Student: The target is an ACT domain-containing protein, with this sequence: MPVQQLTVFLENQTGRLAEVTRILKEADINLKGFSTTEARDYGILRLIVSNTETARMKLKEAGFTTHIADAICIKVEDKPGELYKILELLAGEKINIDYIYVIADTRLVLSVSDIEKTESILKKNGAALC

The starting minibinder has this sequence: MKKLTKEELLKILVERLESEYKGAKVKYKDGPGLEVVVYVPESISKREIFNRVADFLVDNDLWKDTNLIRVRLKSEMQ

Co-folded model of the target and the binder:
């Protein structure tokens, strides 16, 4: 049940992010969510899209370096303390979270070192997996 | 087959880039995350170098540890 995350490596140049979104638009690929790592003049763009393999192929054809990896998607109610509950649960189980970001419809994407263990813990504790 | 360490892989990256691209100088720092900076003469495409570094990091499973890839002109090197 993990989701596929498409990572795109961007040199910090004007218009590169726009170029990525144009390629997705032309391939009729829905962008469900994204996150960027803003450092200096280089970026990593993380995407959740409707068709990951097609997006990877189109971006590679356009000269981008890309990578597909599994990530965990959960839905968290928009109420105080709901995210804390999830994070405290995972911390208690010693799950290391490399990064986390929000996407559409109050969903969170989590990168963890042990996806299967983390999904099992989340399911056992009633978390809504996407 | 033996898996190379991160440090061994980074040394290979330096050697390949500096031998393949005359005048290029590669520096890296492995702190809170990996940072790679490549200095190139104006004659060498910065985009090409960026993609060569990124491809190497993806191919060797180092991309998760990488926070920065920067390509600069050799004239900007201190």
């Amino acid at each position: 049940m993990p989701v596929q995350q498409l990572t795109v490596f961007l040199e910090n140049q004007t218009g590169r992010l726009a170029e990525v979104t144009r390629i997705l638009k032309e391939a009729d690929i829905n962008l469900k969510g994204f996150s960027t790592t803003e450092a200096r003049d280089y970026g990593i763009l993380r995407l959740i899209v409707s068709n990951t393999e097609t997006a990877r192929m189109k971006l590679k054809e356009a000269g981008f370096t890309t990578h597909i990896a599994d990530a965990i998607c959960i839905k968290v109610e928009d109420k105080p303390g709901e995210l804390y509950k999830i994070l405290e649960l995972l911390a208690g189980e010693k799950i290391n979270i490399d990064y986390i970001y929000v996407i559409a419809d109050t969903r969170l994407v989590l990168s963890v070192s042990d996806i299967e263990k983390t999904e099992s813990i989340l399911k056992k504790n009633g978390a809504a997996l996407c | 087959m033996k898996k190379l360490t991160k440090e061994e892989l980074l040394k290979i990256l330096v050697e390949r880039l500096e031998s393949e691209y005359k005048g290029a100088k590669v520096k890296y720092k492995d702190g809170p995350g990996l940072e790679v900076v490549v200095y190139v003469p104006e004659s060498i495409s910065k985009r090409e170098i960026f993609n060569r570094v990124a491809d190497f990091l993806v191919d060797n499973d180092l991309w998760k540890d990488t926070n920065l890839i920067r390509v600069r002109l050799k004239s900007e090197m201190q």

Tutor: All the structures and binding outcomes here are computer predictions, not measurements.

Student: The first mutant is K64W. The binder's Lys64 sits in a loop and only grazes the target's Asp98 and Ser111. What does tryptophan do there?

Tutor: Predicted affinity falls, and the mutant cannot be placed reliably on the target. Such faint contacts hardly explain that, though losing a positive charge near Asp98 may contribute.

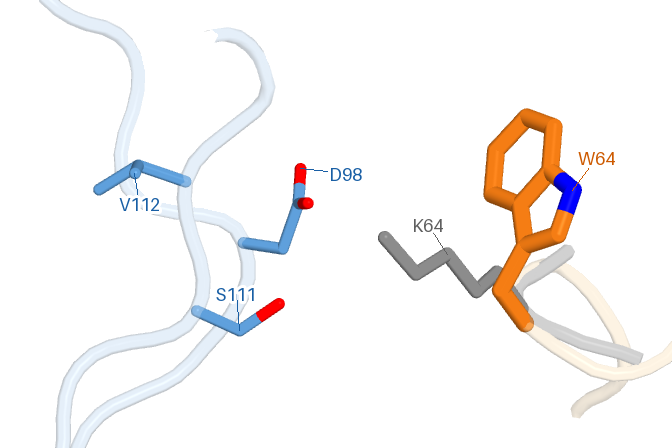
The K64W mutant is laid onto the earlier design's pose, with the old side chain gray, the new one orange, and target residues Asp98, Ser111 and Val112 blue. Dashes in these pictures mark polar contacts in a single prediction; some don't hold up in repeat predictions, and the text doesn't count them.

Student: Next door in that loop, Trp63 rests against the target's Phe9 and His67. How about W63F?

Tutor: It is predicted to be damaging, and no dependable bound structure emerges. Phenylalanine is still aromatic, but its smaller ring may be unable to span the same surface.

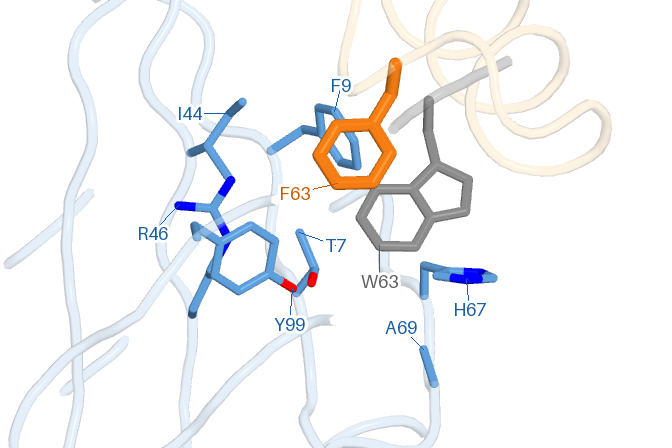
W63F is shown with target residues including Phe9, Ile44 and His67.

Student: E35S/F50A changes the binder's Glu35, which forms a salt bridge from strand 2 to the target's Arg40, and Phe50 in helix 2, which nestles against the target's Phe9, Leu10, Glu11 and Tyr42. What happens?

Tutor: Predicted affinity falls, leaving the binding arrangement uncertain. A charge pair and a large nonpolar side chain disappear together, so either loss could be responsible.

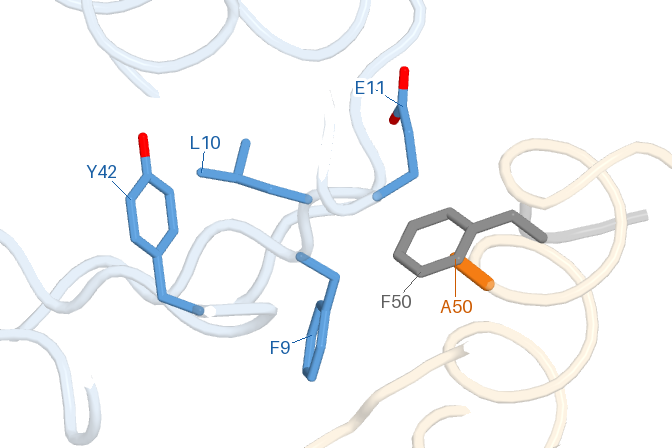
F50A is shown with the target's Phe9, Leu10, Glu11 and Tyr42.

Student: F50R/L68S replaces that same phenylalanine along with Leu68, which leans from the binder's strand 3 onto the target's Arg40. How does it fare?

Tutor: The pair is predicted to be damaging, with no trustworthy new contacts to examine. Burying arginine's charge beside the target's Phe9 is probably costly, but its effect cannot be separated from the serine's.

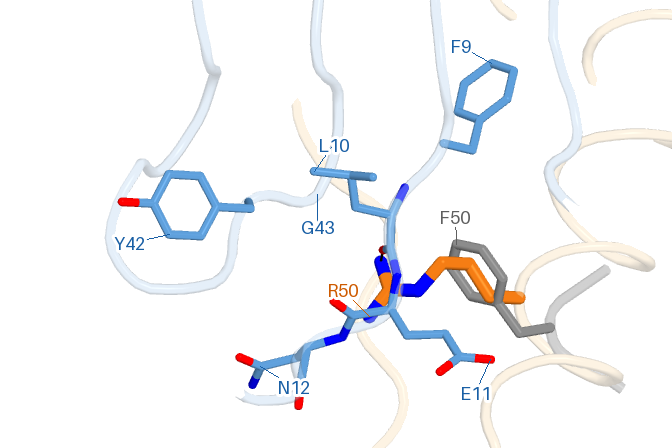
F50R is shown with target residues including Phe9, Glu11 and Tyr42.

Student: R47V/A54V alters helix 2. The binder's Arg47 lies against the target's like-charged Arg16 and hydrogen-bonds to the backbone of its Ala62. The binder's Ala54 touches the target's Phe9 and Thr65. What do valines do?

Tutor: Predicted affinity falls, and the binder finds no convincing position. Valine may be too short at position 47, and its branching close to the backbone suits helices poorly. Neither swap can be blamed alone.

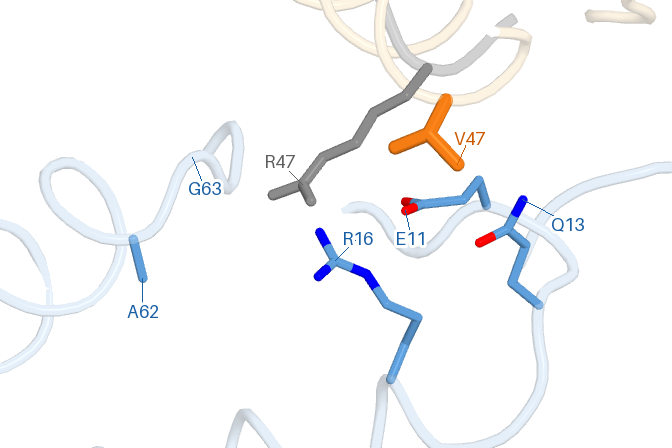
R47V is shown with target residues including Glu11, Arg16 and Ala62.

Student: What about L68A by itself, shortening the binder's leucine that lies on the target's Arg40?

Tutor: Predicted affinity rises, and this mutant replaces the starting sequence as the best design so far. Ala68 only brushes the target's Asp41 and Tyr42, so new contacts don't explain the gain. Perhaps a smaller side chain lets strand 3 settle more comfortably beside that target loop.

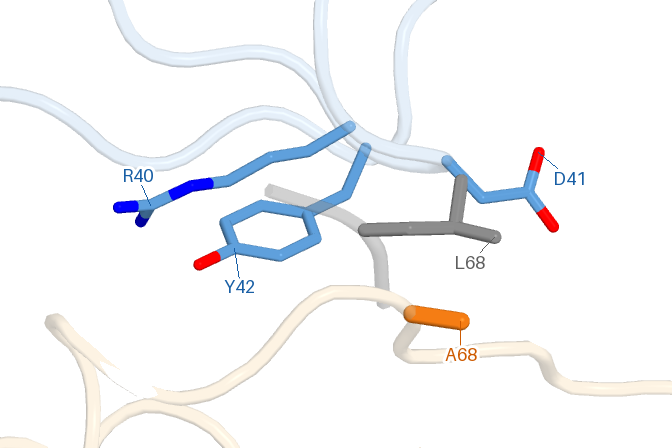
L68A is shown with the target's Arg40, Asp41 and Tyr42.

Student: With Ala68 carried forward, F50Y adds a hydroxyl to the ring that meets the target's Phe9, Leu10, Glu11 and Tyr42. What is the result?

Tutor: That addition is predicted to be damaging, and the complex is no longer well defined. The site may lack room for the hydroxyl, or may take it out of water without offering a hydrogen bond in return.

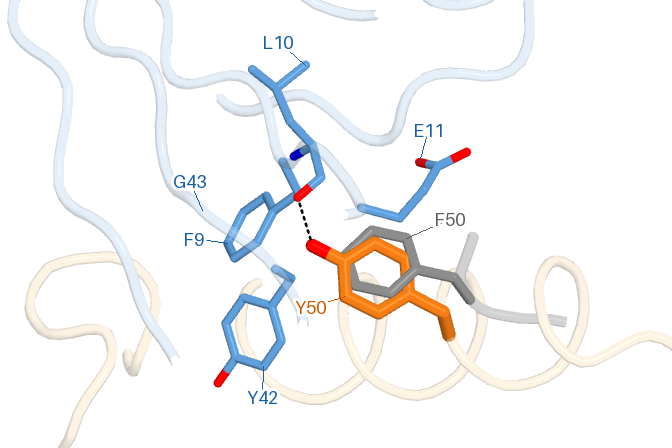
F50Y is shown with the target's Phe9, Leu10, Glu11, Tyr42 and Gly43.

Student: And F50M, which puts a flexible nonpolar chain into that same site?

Tutor: Predicted affinity falls. Met50 still reaches the target's Phe9, Leu10 and Glu11, but misses Tyr42. The binder's Trp63 also loses touch with the target's Phe9, and the binder's Thr66 loses its backbone hydrogen bond to Tyr42. Being nonpolar seems insufficient: the flat ring may help hold the surrounding interface in place.

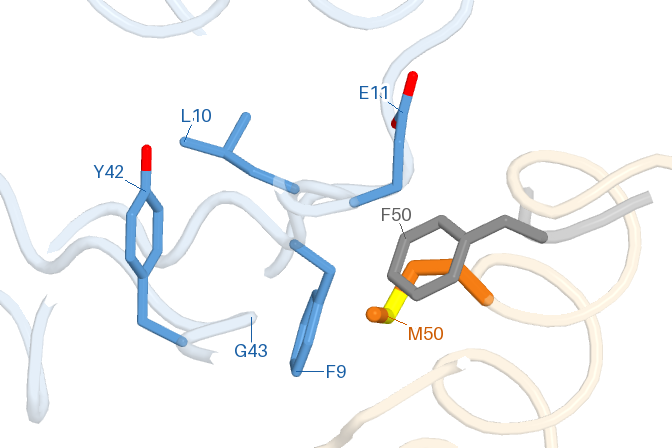
F50M is shown with the target's Phe9, Leu10, Glu11, Tyr42 and Gly43.

Student: T66S changes that loop threonine, whose backbone bonds to the target's Tyr42. What comes of removing its methyl group?

Tutor: Predicted affinity falls steeply, with no reliable placement of the binder. Serine has the same backbone, so the contact alone doesn't account for this. Threonine's branched side chain may keep the loop in the shape that presents the bond.

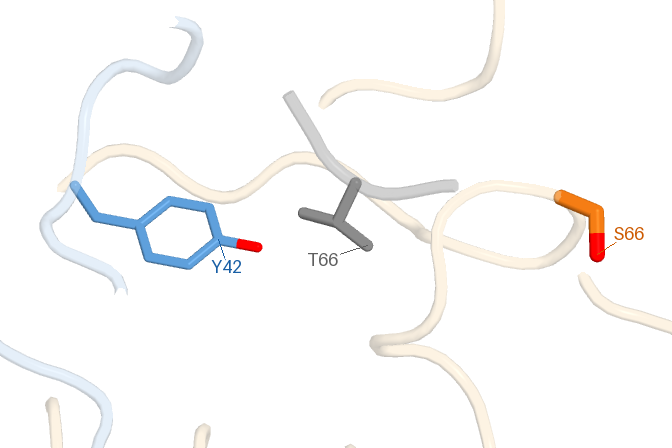
The T66S mutant is laid onto the earlier design's pose beside the target's Tyr42.

Student: In the best design so far, Ala54 touches the target's Thr65, and the binder's loop residue Asn67 shares a backbone-to-backbone hydrogen bond with the target's Asp41. What does A54M/N67E do?

Tutor: It is predicted to be advantageous, and both swaps are carried forward. Met54 stretches across the target's Phe9, Tyr42 and Thr65, while Glu67 lies along the target's Arg40 and forms a salt bridge with it. The binder's Glu35 also picks up a salt bridge to Arg40, although the binder's Arg70 now brings a like charge nearby. Fuller nonpolar packing and charge pairing could both help, and this mutant cannot apportion the credit.

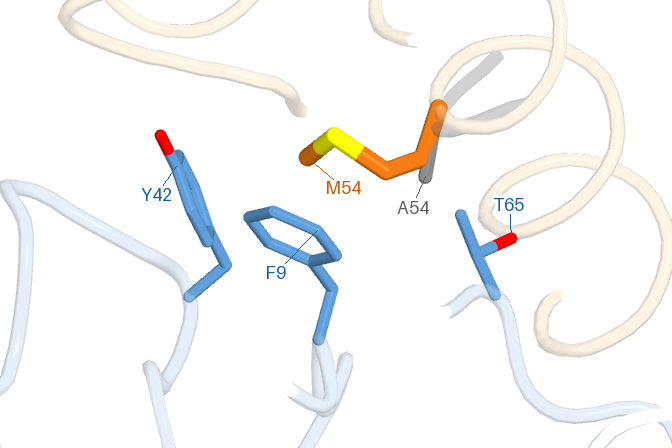
A54M is shown with the target's Phe9, Tyr42 and Thr65.

Student: In that design, Phe50 still sits against the target's Phe9, Leu10, Glu11 and Tyr42. How does F50V compare?

Tutor: It is predicted to be severely damaging, and its contacts cannot be read with confidence. Valine is probably too short to fill the space. Together with the tyrosine and methionine mutants, this suggests a site that selects for phenylalanine's size, shape and nonpolar edge.

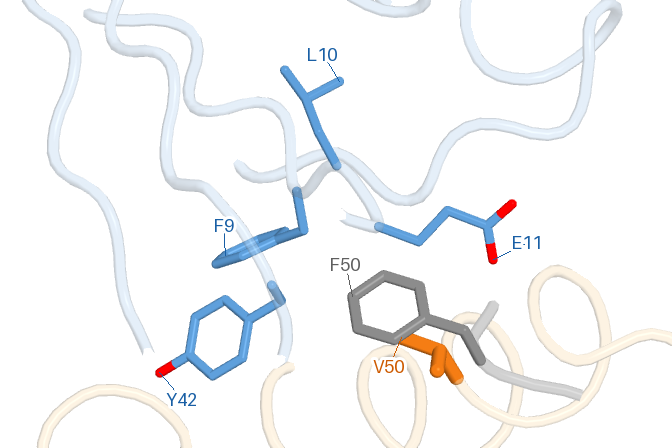
F50V is shown with the target's Phe9, Leu10, Glu11 and Tyr42.

Student: Next is N51D/E67Y. From helix 2, the binder's Asn51 hydrogen-bonds to the target's backbone at Gly63 and Thr65, and to the Thr65 side chain. The binder's Glu67 has its salt bridge to the target's Arg40. What follows?

Tutor: Predicted affinity falls a long way, and no credible complex results. Aspartate lacks the amide that lets asparagine donate hydrogen bonds, and tyrosine lacks the charge to pair with arginine. Either or both could explain the drop.

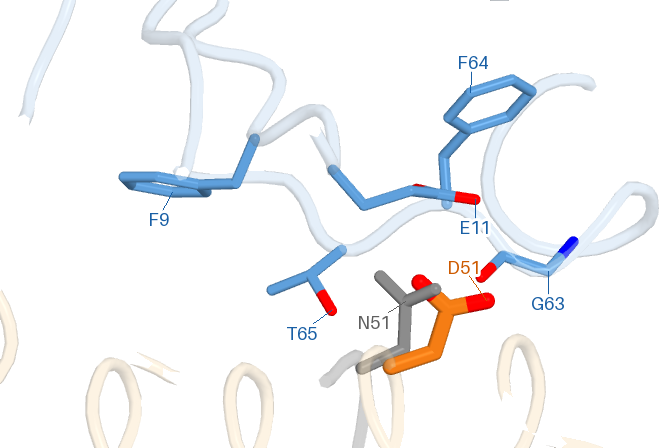
N51D is shown with target residues including Gly63, Phe64 and Thr65.

Student: A turn further along the helix, Asp55 touches the target's Thr65 and hydrogen-bonds to it. What about D55Q?

Tutor: The swap is predicted to be tolerated, with little change, and is not kept. Gln55 stays against Thr65 without the hydrogen bond, while the binder's Arg47 gains a salt bridge to the target's Glu11. The lost bond may matter little, or the new pairing may offset it.

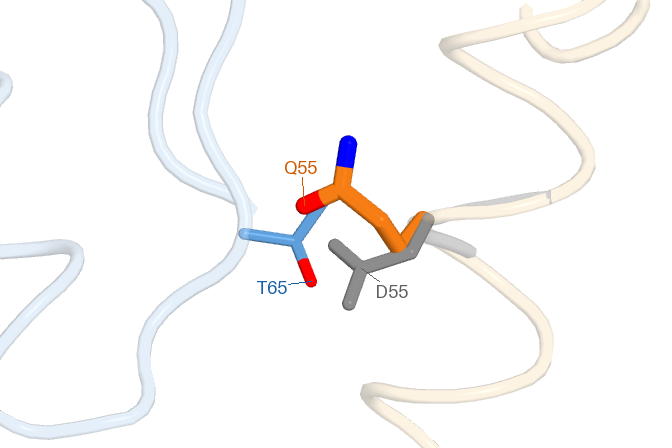
D55Q is shown with the target's Thr65.

Student: M54S puts a small polar residue where the binder's methionine covers the target's Phe9, Tyr42 and Thr65. What is the effect?

Tutor: Predicted affinity falls sharply. Ser54 touches Thr65 and hydrogen-bonds to it, but reaches neither aromatic ring. The binder's Asn51 also loses hydrogen bonds to Thr65, and its Glu67 no longer lies snugly along the target's Arg40. A new hydrogen bond apparently cannot replace methionine's nonpolar bulk, which may steady the neighboring contacts too.

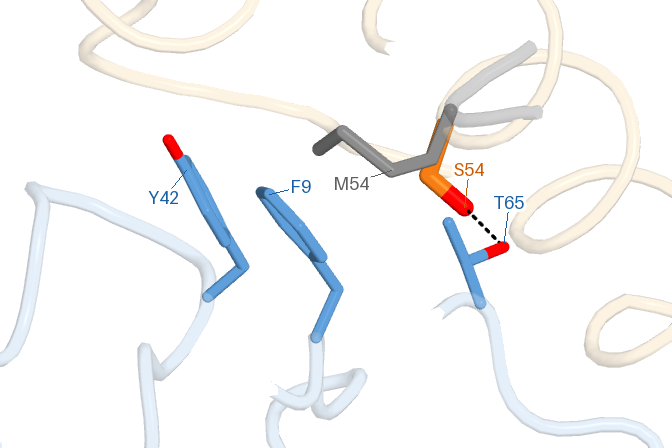
M54S is shown with the target's Phe9, Tyr42 and Thr65.

Student: In the best design so far, Arg47 touches the target's Glu11 and positively charged Arg16, forms a salt bridge with its Glu19, and bonds to the backbone of its Ala62. How does R47F do?

Tutor: Predicted affinity rises, and the swap is carried forward. Phe47 keeps contact with the target's Glu11 and Arg16 and adds Gly63 and Phe64. The binder's Asn51 now meets Phe64 as well. Relief from repulsion between the arginines, plus a broad ring to lay on this surface, probably outweighs the lost polar bonds.

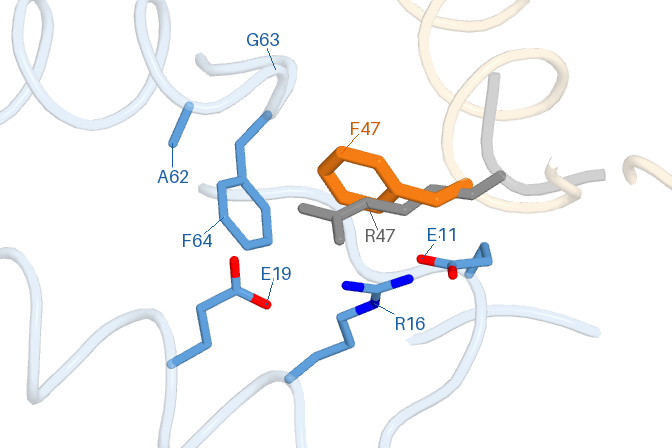
R47F is shown with the target's Glu11, Arg16, Glu19, Ala62, Gly63 and Phe64.

Student: The binder's Ser43 is in a loop and makes no lasting contact with the target. What does S43G do?

Tutor: It is predicted to be tolerated, leaving things about level, so serine stays. Gly43 makes no lasting contact either, but bonds shift elsewhere. The binder's Trp63 and Asp55 backbone gain hydrogen bonds to the target's Tyr42 and Thr65 respectively, and the binder's Asp65 pairs with the target's Arg46. Meanwhile, the target's Arg40 loses its salt bridge to Glu35 and its backbone bond to Glu67, and Tyr42 loses its bond to the binder's Thr66. These changes may roughly cancel.

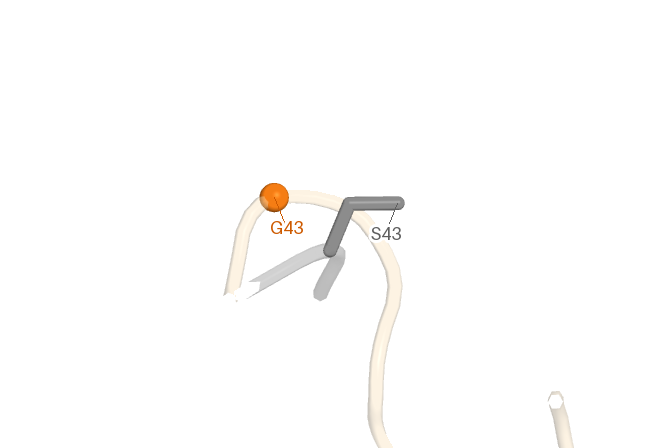
S43G is shown with no target residue close enough to be drawn.

Student: Which design is best overall?

Tutor: The one carrying R47F/A54M/N67E/L68A. Its predicted affinity is far above that of the starting design, and its interface is modelled with confidence. Its sequence is: MKKLTKEELLKILVERLESEYKGAKVKYKDGPGLEVVVYVPESISKFEIFNRVMDFLVDNDLWKDTEAIRVRLKSEMQ

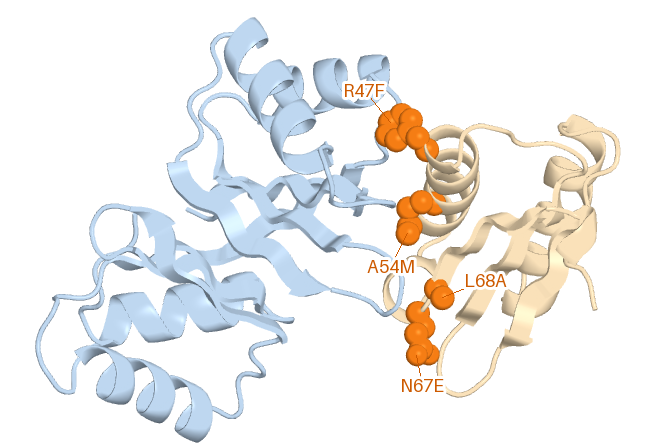
The whole final complex is shown with the target pale blue, the binder pale orange, and the side chains that differ from the start as orange spheres.

Student: So what does this target want from a binder?

Tutor: The predictions favor a closely fitted nonpolar core over the target's Phe9 and Tyr42. On the binder, that means phenylalanine at 50, a long nonpolar side chain such as methionine at 54, and tryptophan at 63. The binder's Val58 also joins this patch, though no mutant tests it. At 47, beside the target's Arg16, a neutral aromatic ring is favored over arginine.

Around that core, the favored design keeps Asn51 to hydrogen-bond with the target's Gly63 and Thr65, threonine at 66, and a small alanine at 68. It meets the target's Arg40 with Glu35 and Glu67, and the target's Asp41 with Arg70, although neither these charges nor Asn51 are tested singly. Positions 43 and 55 each accept the one swap tried.

The predictions argue against making position 50 smaller, more flexible or more polar, putting serine at 54 or 66, shrinking the ring at 63, or replacing the binder's Lys64 with tryptophan. Even swaps that look conservative can lower predicted affinity here, so side-chain shape deserves as much attention as chemical class.